The target was a copper chaperone from an Erysipelotrichia bacterium, or possibly one domain of it.

Target sequence: MYTYKVNVEDMKSKHDAEIIREAFEAESETAVVTYKLAKKEVLIDSDFSVEEIYQIIEDAGYTPGDLELV

Starting nanobody, numbered sequentially along the chain: QVQLVESGGGSVQAGGSLRLSCAASGQIRYILSMGWFRQAPGKEREGVAALSNLLGTTYYADSVKGRFTVSLDNAKNTVYLQMNSLKPEDTALYYCAAEALIRSSSGRYQTSTYWGQGTQVTVSA

This is the structural model for those sequences.
Amino acid sequence: MYTYKVNVEDMKSKHDAEIIREAFEAESETAVVTYKLAKKEVLIDSDFSVEEIYQIIEDAGYTPGDLELV
Amino acid sequence: QVQLVESGGGSVQAGGSLRLSCAASGQIRYILSMGWFRQAPGKEREGVAALSNLLGTTYYADSVKGRFTVSLDNAKNTVYLQMNSLKPEDTALYYCAAEALIRSSSGRYQTSTYWGQGTQVTVSA
Repeated sequence: MYTYKVNVEDMKSKHDAEIIREAFEAESETAVVTYKLAKKEVLIDSDFSVEEIYQIIEDAGYTPGDLELV
Repeated sequence: QVQLVESGGGSVQAGGSLRLSCAASGQIRYILSMGWFRQAPGKEREGVAALSNLLGTTYYADSVKGRFTVSLDNAKNTVYLQMNSLKPEDTALYYCAAEALIRSSSGRYQTSTYWGQGTQVTVSA
């Protein structure tokens, strides 16, 4: 399992962040998702690949930006 | 379709400097890493220097530490290699490589490694 930090500039509210978190949780029972709304960051602790992370965020209606392994 | 184009190779006397550039073009969503490899005639290809955006790390081969500096301009998808204090042993064909996330025409994401065709660096005594 790895922790990815992903910038999501169009995550403007707690509601946006919860939509993104729920999208990840719908794809995995073991994913742990947190966020820092002021920084526009989502942290995903999971077995997801970079491709899957980008796809899940985009399918939820948001634009994934820079990604880094932490 | 990702293309890597190297430039900046050439001939220089020992002790001289060269700067290589490698621009990646195509439908690139994110560069995970970029770097430089080299191959001299009759030798195996070896890694020279690389930057990983994913890991936030920089790599240098022991033979070039302190002489070469790798940098990456993410806005231009371009990696550079500043080569100082060049030695005849640095003579080789230098290749750019990139690990990139692309978005295909179908909208799916995939990652792959891409290689340039190489640029010659020749260092005379």

Nothing was measured in a laboratory: all structures and all changes in binding are computational predictions.

The first step applied N53S+G107A+T111S to the nanobody. N53 in CDR2 had grazed the target's L67 and E68, and G107 in CDR3 had grazed its Q55. T111, also in CDR3, had rested against the target's E51 and hydrogen-bonded to it through both backbone and side chain. The variant came out behind the starting design in the prediction. It could not be placed reliably on the target, so no single mutation could be blamed. The starting design remained the incumbent, the best design so far and the basis for the next step.

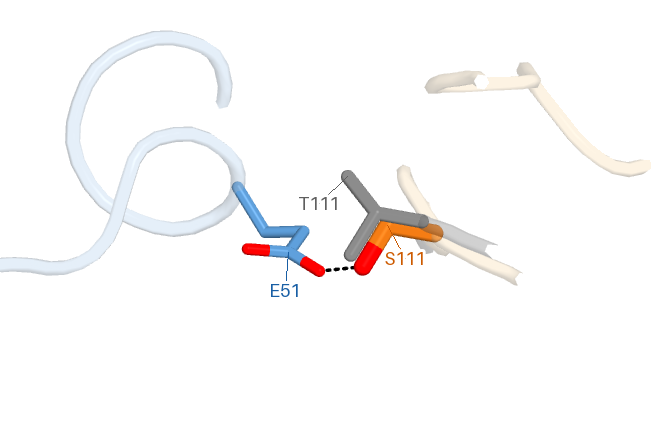
T111S beside the target's E51, with the old side chain in gray, the new one in orange and the target in blue. Only one of the repeated predictions is pictured each time, with dashes for its possible hydrogen bonds; the discussion ignores those that don't recur across predictions.

Next came T111P alone, again replacing the threonine bonded to the target's E51. Predicted binding was much weaker. No dependable complex emerged, but the chemistry suggested a cause: proline has no amide hydrogen to donate and restricts the backbone, so it probably disrupted the main-chain hydrogen bond to E51.

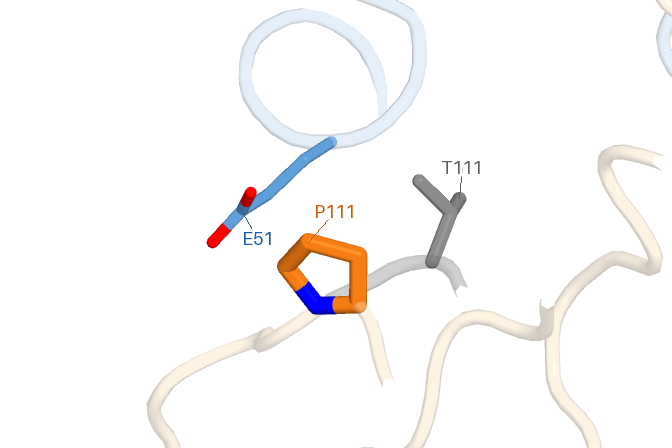
T111P with the target's E51.

The third step combined L55Y+L101R+Y109R. The binder's L55 in CDR2 had leaned on the target's L69. In CDR3, L101 had nestled against the target's V50, E51 and Y54, while Y109 had covered E51, Y54, Q55 and E58 and hydrogen-bonded to E58. The set was predicted to impair binding severely, and the binding mode became uncertain. Arginines might seem natural partners for a glutamate-rich helix, but these replaced side chains that supplied nonpolar contact, which charge may not have made up for.

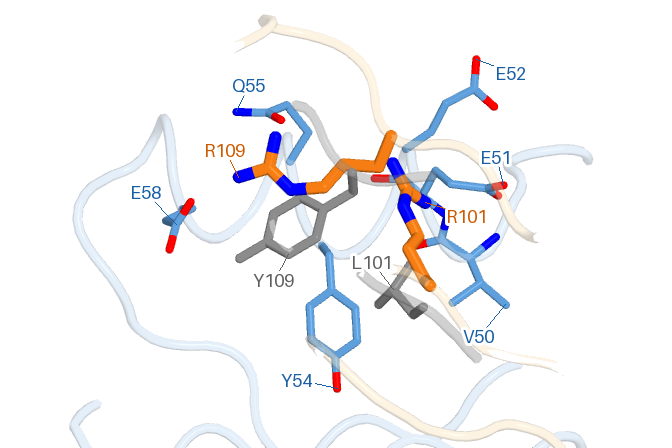
Y109R and L101R, laid onto the incumbent's pose, near the target's V50, E51, Y54 and E58.

L101Y then changed only the leucine that sat against V50, E51 and Y54 on the target helix. This variant came out far behind in the prediction, with no trustworthy placement. Because the mutation stood alone, it showed that position 101 was sensitive. A plausible reading was that the long, rigid tyrosine did not fit a space suited to a compact aliphatic group.

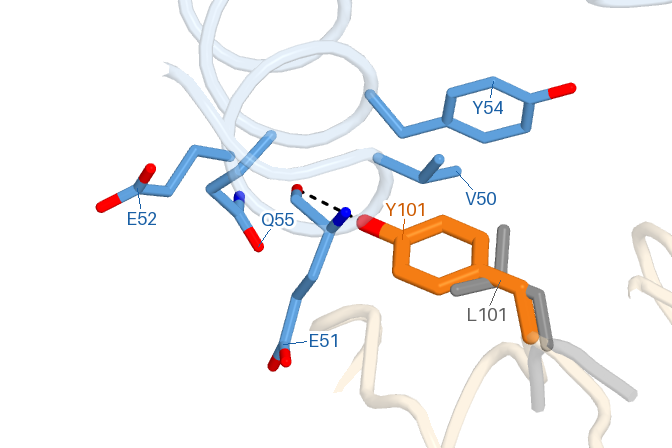
L101Y among the target's V50, E51 and Y54.

In step five the mutations were R29I+Y109N+Q110L. The binder's R29, in CDR1, had lain against the target's Y54 and P64 and hydrogen-bonded to the P64 backbone. Y109 had spanned the helix from E51 to E58, and Q110 had only brushed E51. The modelled interface deteriorated sharply, leaving no reliable contacts to inspect. Trading the broad ring at 109 for a small polar amide was a likely contributor, though the other mutations could not be cleared.

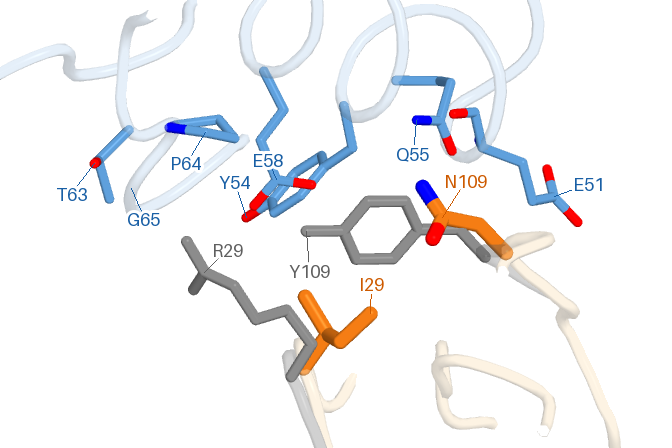
Y109N and R29I, superimposed on the incumbent's pose, with the target's E51, Y54, E58 and P64.

R108I replaced a CDR3 arginine that made only glancing contact with the target's Q55. It was predicted to be harmless, though no real gain, and the incumbent was kept. The isoleucine touched Q55 just as lightly. That such different side chains performed alike suggested that this position contributed little to the interface.

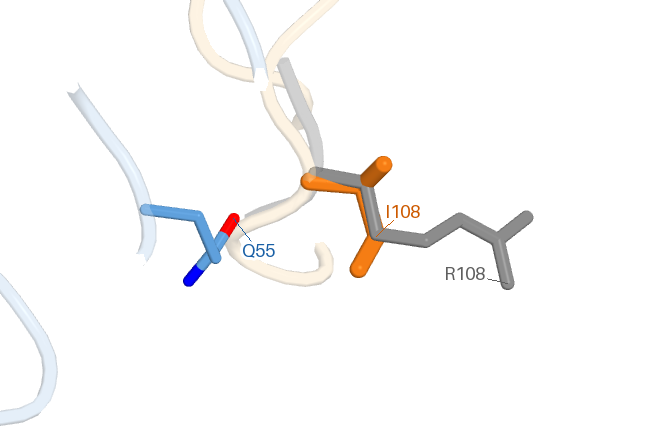
R108I next to the target's Q55.

Step seven paired G107T+T111V, altering the glycine that skimmed the target's Q55 and the threonine bonded to its E51. Predicted binding was weaker, and the model could not settle on a complex. Valine keeps threonine's branched shape without its hydroxyl, while any replacement for glycine narrows the backbone angles a loop can adopt. The pair did not separate these effects, although this was the second setback to include a mutation at 107.

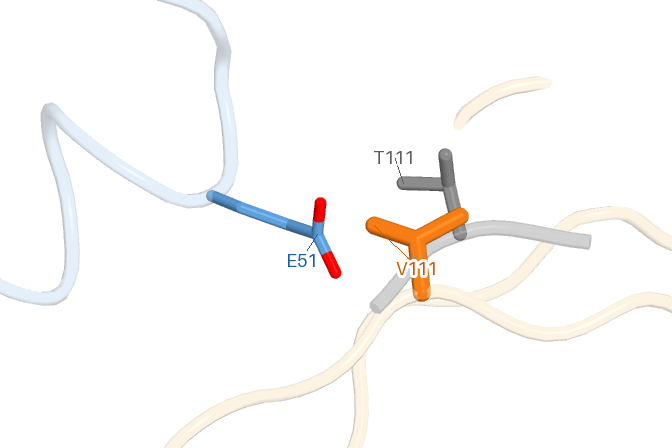
T111V beside the target's E51.

L54I+Y109W came next. The binder's L54, in CDR2, had contacted Y4, E68 and L69 on the target's strands and formed a backbone-to-backbone hydrogen bond with L69. Y109 had lain along the helix, bonded to E58. The prediction was essentially unchanged, so neither mutation was adopted. I54 preserved the backbone bond but shifted its side-chain contact to the target's L67. W109 still covered E51, Y54 and Q55 and still hydrogen-bonded to E58. Both positions seemed to tolerate a chemically similar residue, unless a gain at one masked a loss at the other.

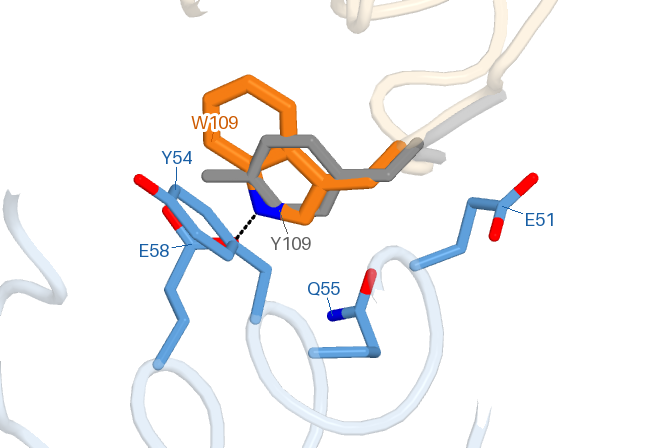
Y109W with the target's E51, Y54, Q55 and E58.

The ninth step introduced R29H+L101F+R108Y. R29 had reached the target's Y54 and P64, L101 had sat against V50, E51 and Y54, and R108 had been at the fringe near Q55. Together they were predicted to be very harmful. No credible pose was found. Phenylalanine at 101 was the leading suspect, since tyrosine alone had done similar damage there, but this step did not isolate it.

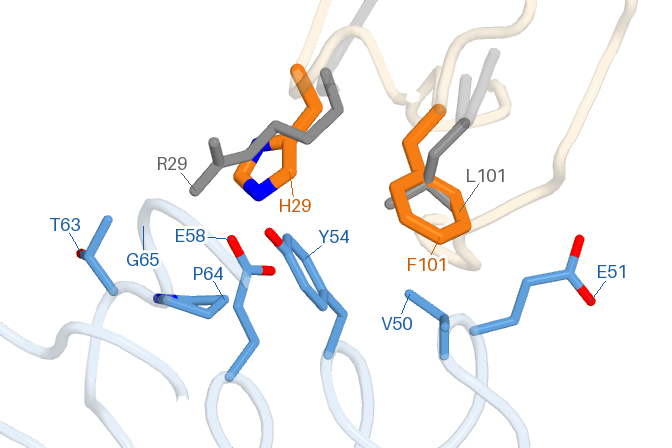
L101F and R29H near the target's V50, E51, Y54 and P64.

With L101S, the leucine facing the target's V50, E51 and Y54 became small and polar. Predicted binding was far weaker, and the nanobody's position was again uncertain. Serine could hardly have crowded the site, so the likelier problem was lost hydrophobic contact. Taken with the tyrosine result, this implied that both size and nonpolar character mattered at 101.

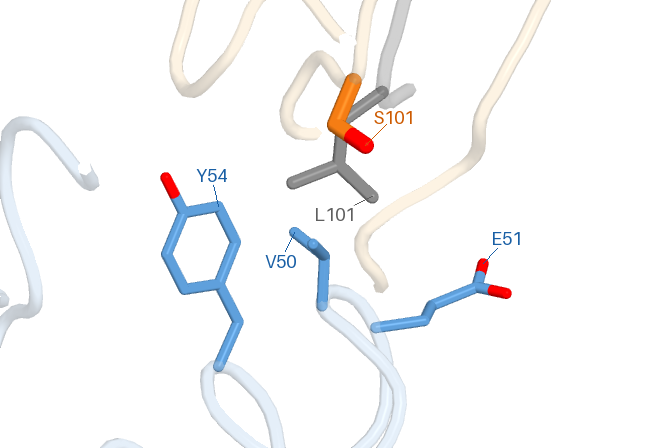
L101S among the target's V50, E51 and Y54.

Y109F removed just the hydroxyl from the ring that covered the target's E51, Y54, Q55 and E58 and hydrogen-bonded to E58. It came out ahead in the prediction and became the incumbent. F109 kept the ring contacts and gave up the hydrogen bond. The ring was apparently the valuable part. A polar group must shed water to enter an interface, and a bond to an exposed glutamate may not have repaid that cost.

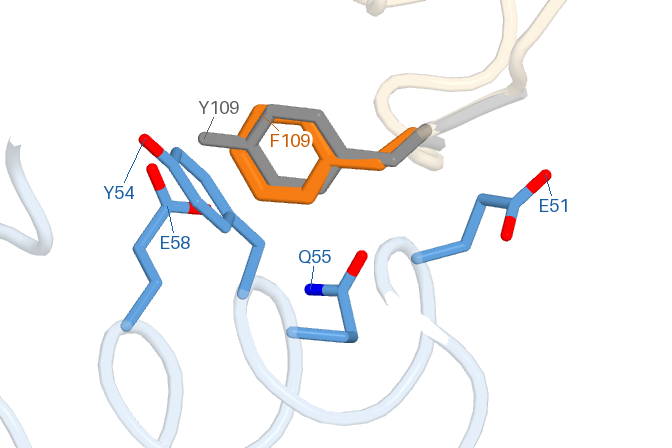
Y109F against the target's E51, Y54, Q55 and E58.

On this new background, step twelve made Y30F+R103K. The binder's Y30, in CDR1, had rested on the target's D66 and L67 and hydrogen-bonded to the L67 backbone. R103, in CDR3, had formed a salt bridge with the target's E58. The modelled interface improved greatly, and both mutations were carried forward. F30 stayed against D66 and L67 without the hydrogen bond, and K103 maintained the salt bridge. Another tyrosine hydroxyl had proved dispensable, but the contacts did not explain so large a gain, and the credit could not be divided between the two mutations.

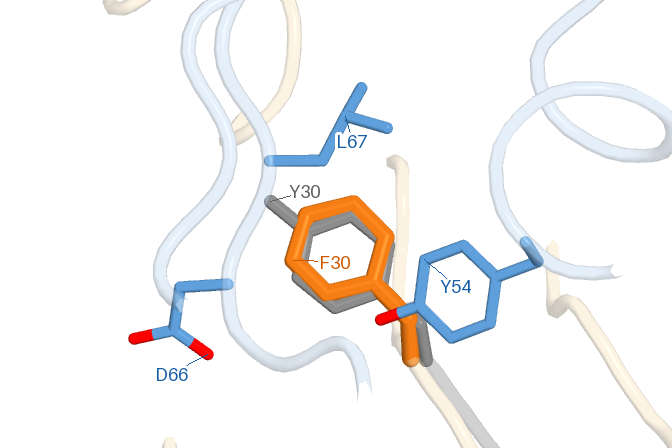
Y30F with the target's Y54, D66 and L67.

F30Y+L54Y followed, changing the phenylalanine beside the target's D66 and L67 and the leucine that met its Y4, E68 and L69. The pair was predicted to impair binding heavily. Y30 regained its hydrogen bond to the L67 backbone. The binder's new Y54 kept the main-chain bond to L69 but lost the leucine's side-chain contacts. Poor fit at 54 was a reasonable explanation, although restoring the tyrosine at 30 may also have undone some of the preceding gain.

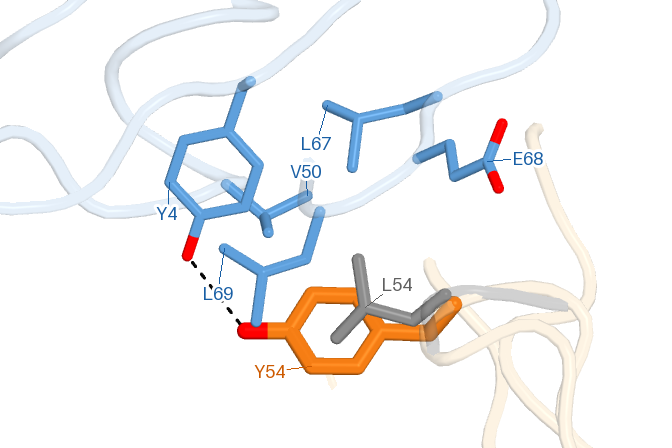
L54Y near the target's Y4, L67, E68 and L69.

Step fourteen tried G107Q+F109K in CDR3, where the glycine had lightly touched the target's Q55 and the phenylalanine had covered E51, Y54, Q55 and E58. The variant fell well behind in the prediction and had no well-defined binding mode. As with arginine earlier, a positive charge at 109 did not appear to substitute for an aromatic face, even between two glutamates. The loss of the glycine may have added to the damage.

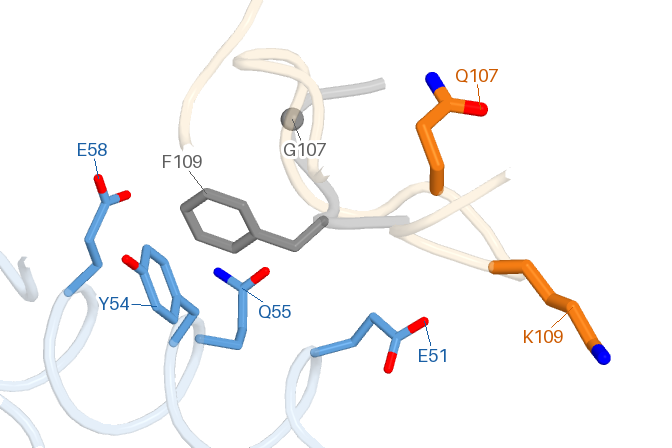
F109K and G107Q, laid onto the incumbent's pose, alongside the target's E51, Y54, Q55 and E58.

F30N+L54M+G107I altered all three CDRs. F30 had lain on the target's D66 and L67, L54 had engaged Y4, E68 and L69, and G107 had sat at the edge of Q55. Predicted binding was much weaker, with no complex reliable enough to interpret. Asparagine removed a ring, methionine replaced a branched side chain with a more flexible one, and isoleucine probably constrained the loop. Any of these could have contributed.

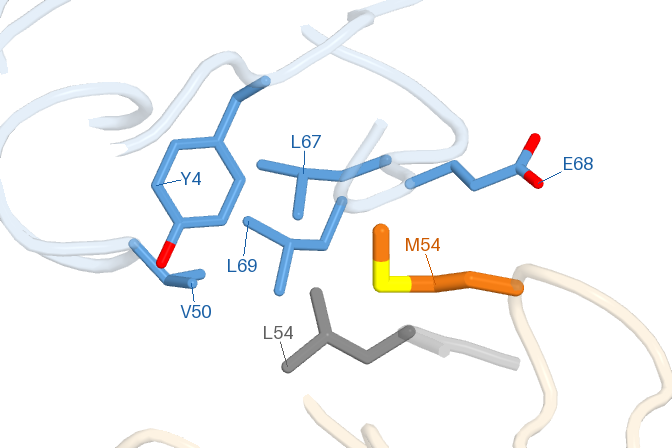
L54M, overlaid on the incumbent's pose, with the target's Y4, E68 and L69.

F30W+L54W enlarged the two binder residues on the target's strands, the first adjoining D66 and L67 and the second Y4, E68 and L69. The modelled interface deteriorated markedly. W30 kept its neighbors and added a hydrogen bond to D66, while W54 retained the L69 backbone bond but now lay against Y4 and V50. Elsewhere, the binder's R29 lost contact with the target's Y54, and L101 lost contact with V50. The bulky rings probably nudged the nanobody out of its fit, showing how a new local contact can come with losses farther away.

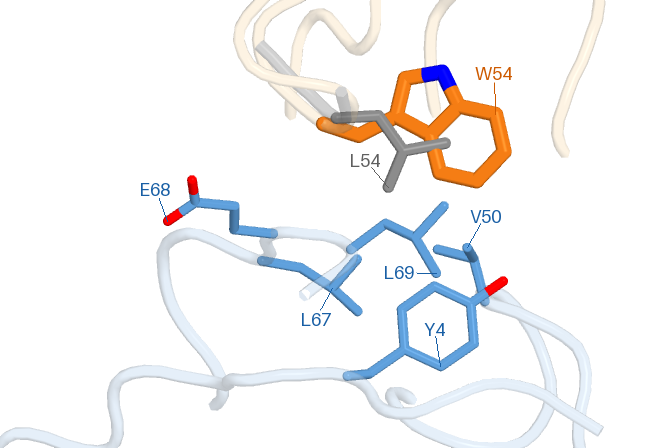
L54W among the target's Y4, V50, E68 and L69.

F109Y returned the hydroxyl to the ring lying across the target's E51, Y54, Q55 and E58. The reversion was predicted to be harmful and was discarded. The ring contacts persisted and the hydrogen bond to E58 reappeared. Phenylalanine had now outperformed tyrosine here in two backgrounds, strengthening the inference that the hydroxyl cost more than its bond returned.

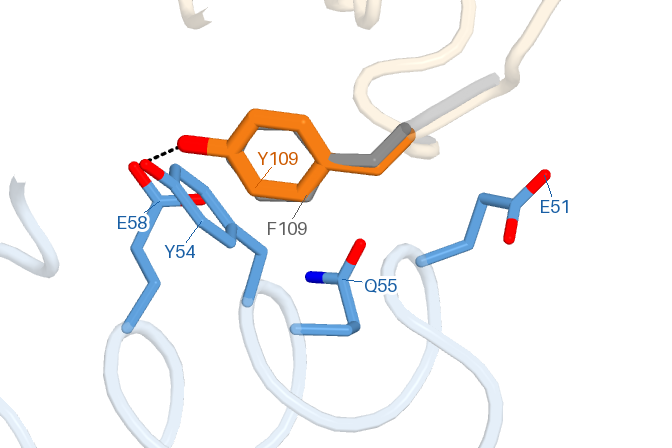
F109Y with the target's E51, Y54, Q55 and E58.

Step eighteen combined R29S+L101I+T111V. In the incumbent, R29 had contacted the target's Y54, hydrogen-bonded to the P64 backbone and formed a salt bridge with E58. L101 had sat against V50, E51 and Y54, and T111 had bonded to E51 through backbone and side chain. The combination was predicted to improve binding and became the incumbent.

S29 only brushed the target's Y54, I101 held on to V50 and Y54, and V111 lay against E51 with the backbone bond intact. The binder's L54 gained contact with L67, while F109 lost contact with E51. Isoleucine fitted the apparent preference for a compact aliphatic residue at 101, but the contacts did not reveal which mutation drove the gain. Since T111V was accepted here, G107T became the likelier cause of the step-seven setback, though the backgrounds differed.

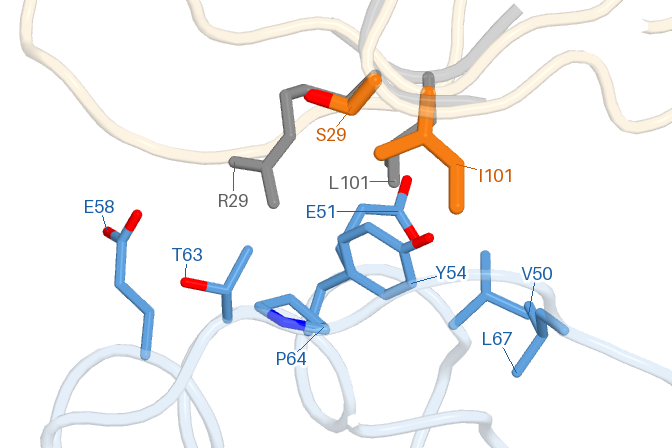
L101I and R29S near the target's V50, Y54, E58 and P64.

That design was the best overall. It carried R29S+Y30F+L101I+R103K+Y109F+T111V, had a confidently modelled interface and came out far ahead of the starting nanobody in the prediction.

Final sequence: QVQLVESGGGSVQAGGSLRLSCAASGQISFILSMGWFRQAPGKEREGVAALSNLLGTTYYADSVKGRFTVSLDNAKNTVYLQMNSLKPEDTALYYCAAEAIIKSSSGRFQVSTYWGQGTQVTVSA

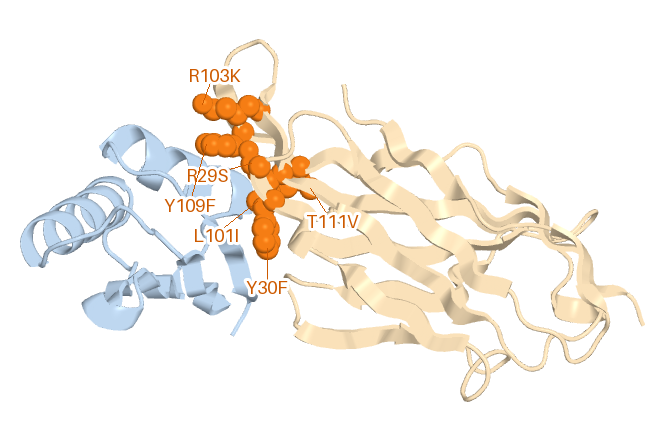
The whole final complex, with the target in pale blue, the binder in pale orange and the side chains that differ from the start as orange spheres.

On the target's helix, the predictions favored a medium-sized aliphatic residue at binder position 101 against V50 and Y54, and phenylalanine at 109 across Y54, Q55 and E58. They also favored designs that kept a positive residue at 103 paired with E58 and a backbone at 111 able to hydrogen-bond to E51. On the strands, the preferred designs had phenylalanine at 30 against D66 and L67, leucine at 55 against L69, and leucine at 54, bonded to the L69 backbone and touching Y4 and L67 through L69. Isoleucine seemed tolerable at 54, and neither arginine at 29 nor arginine at 108 appeared necessary.

The predictions argued against proline at 111 and against aromatic or small polar residues at 101. Less directly, because those mutations came in combinations, they disfavored bulky rings at 54, charged or small polar residues at 109, and replacing G107. Overall, despite the target's acidic surface, they favored well-fitted nonpolar side chains and preserved backbone bonds over added charge or extra side-chain hydrogen bonds.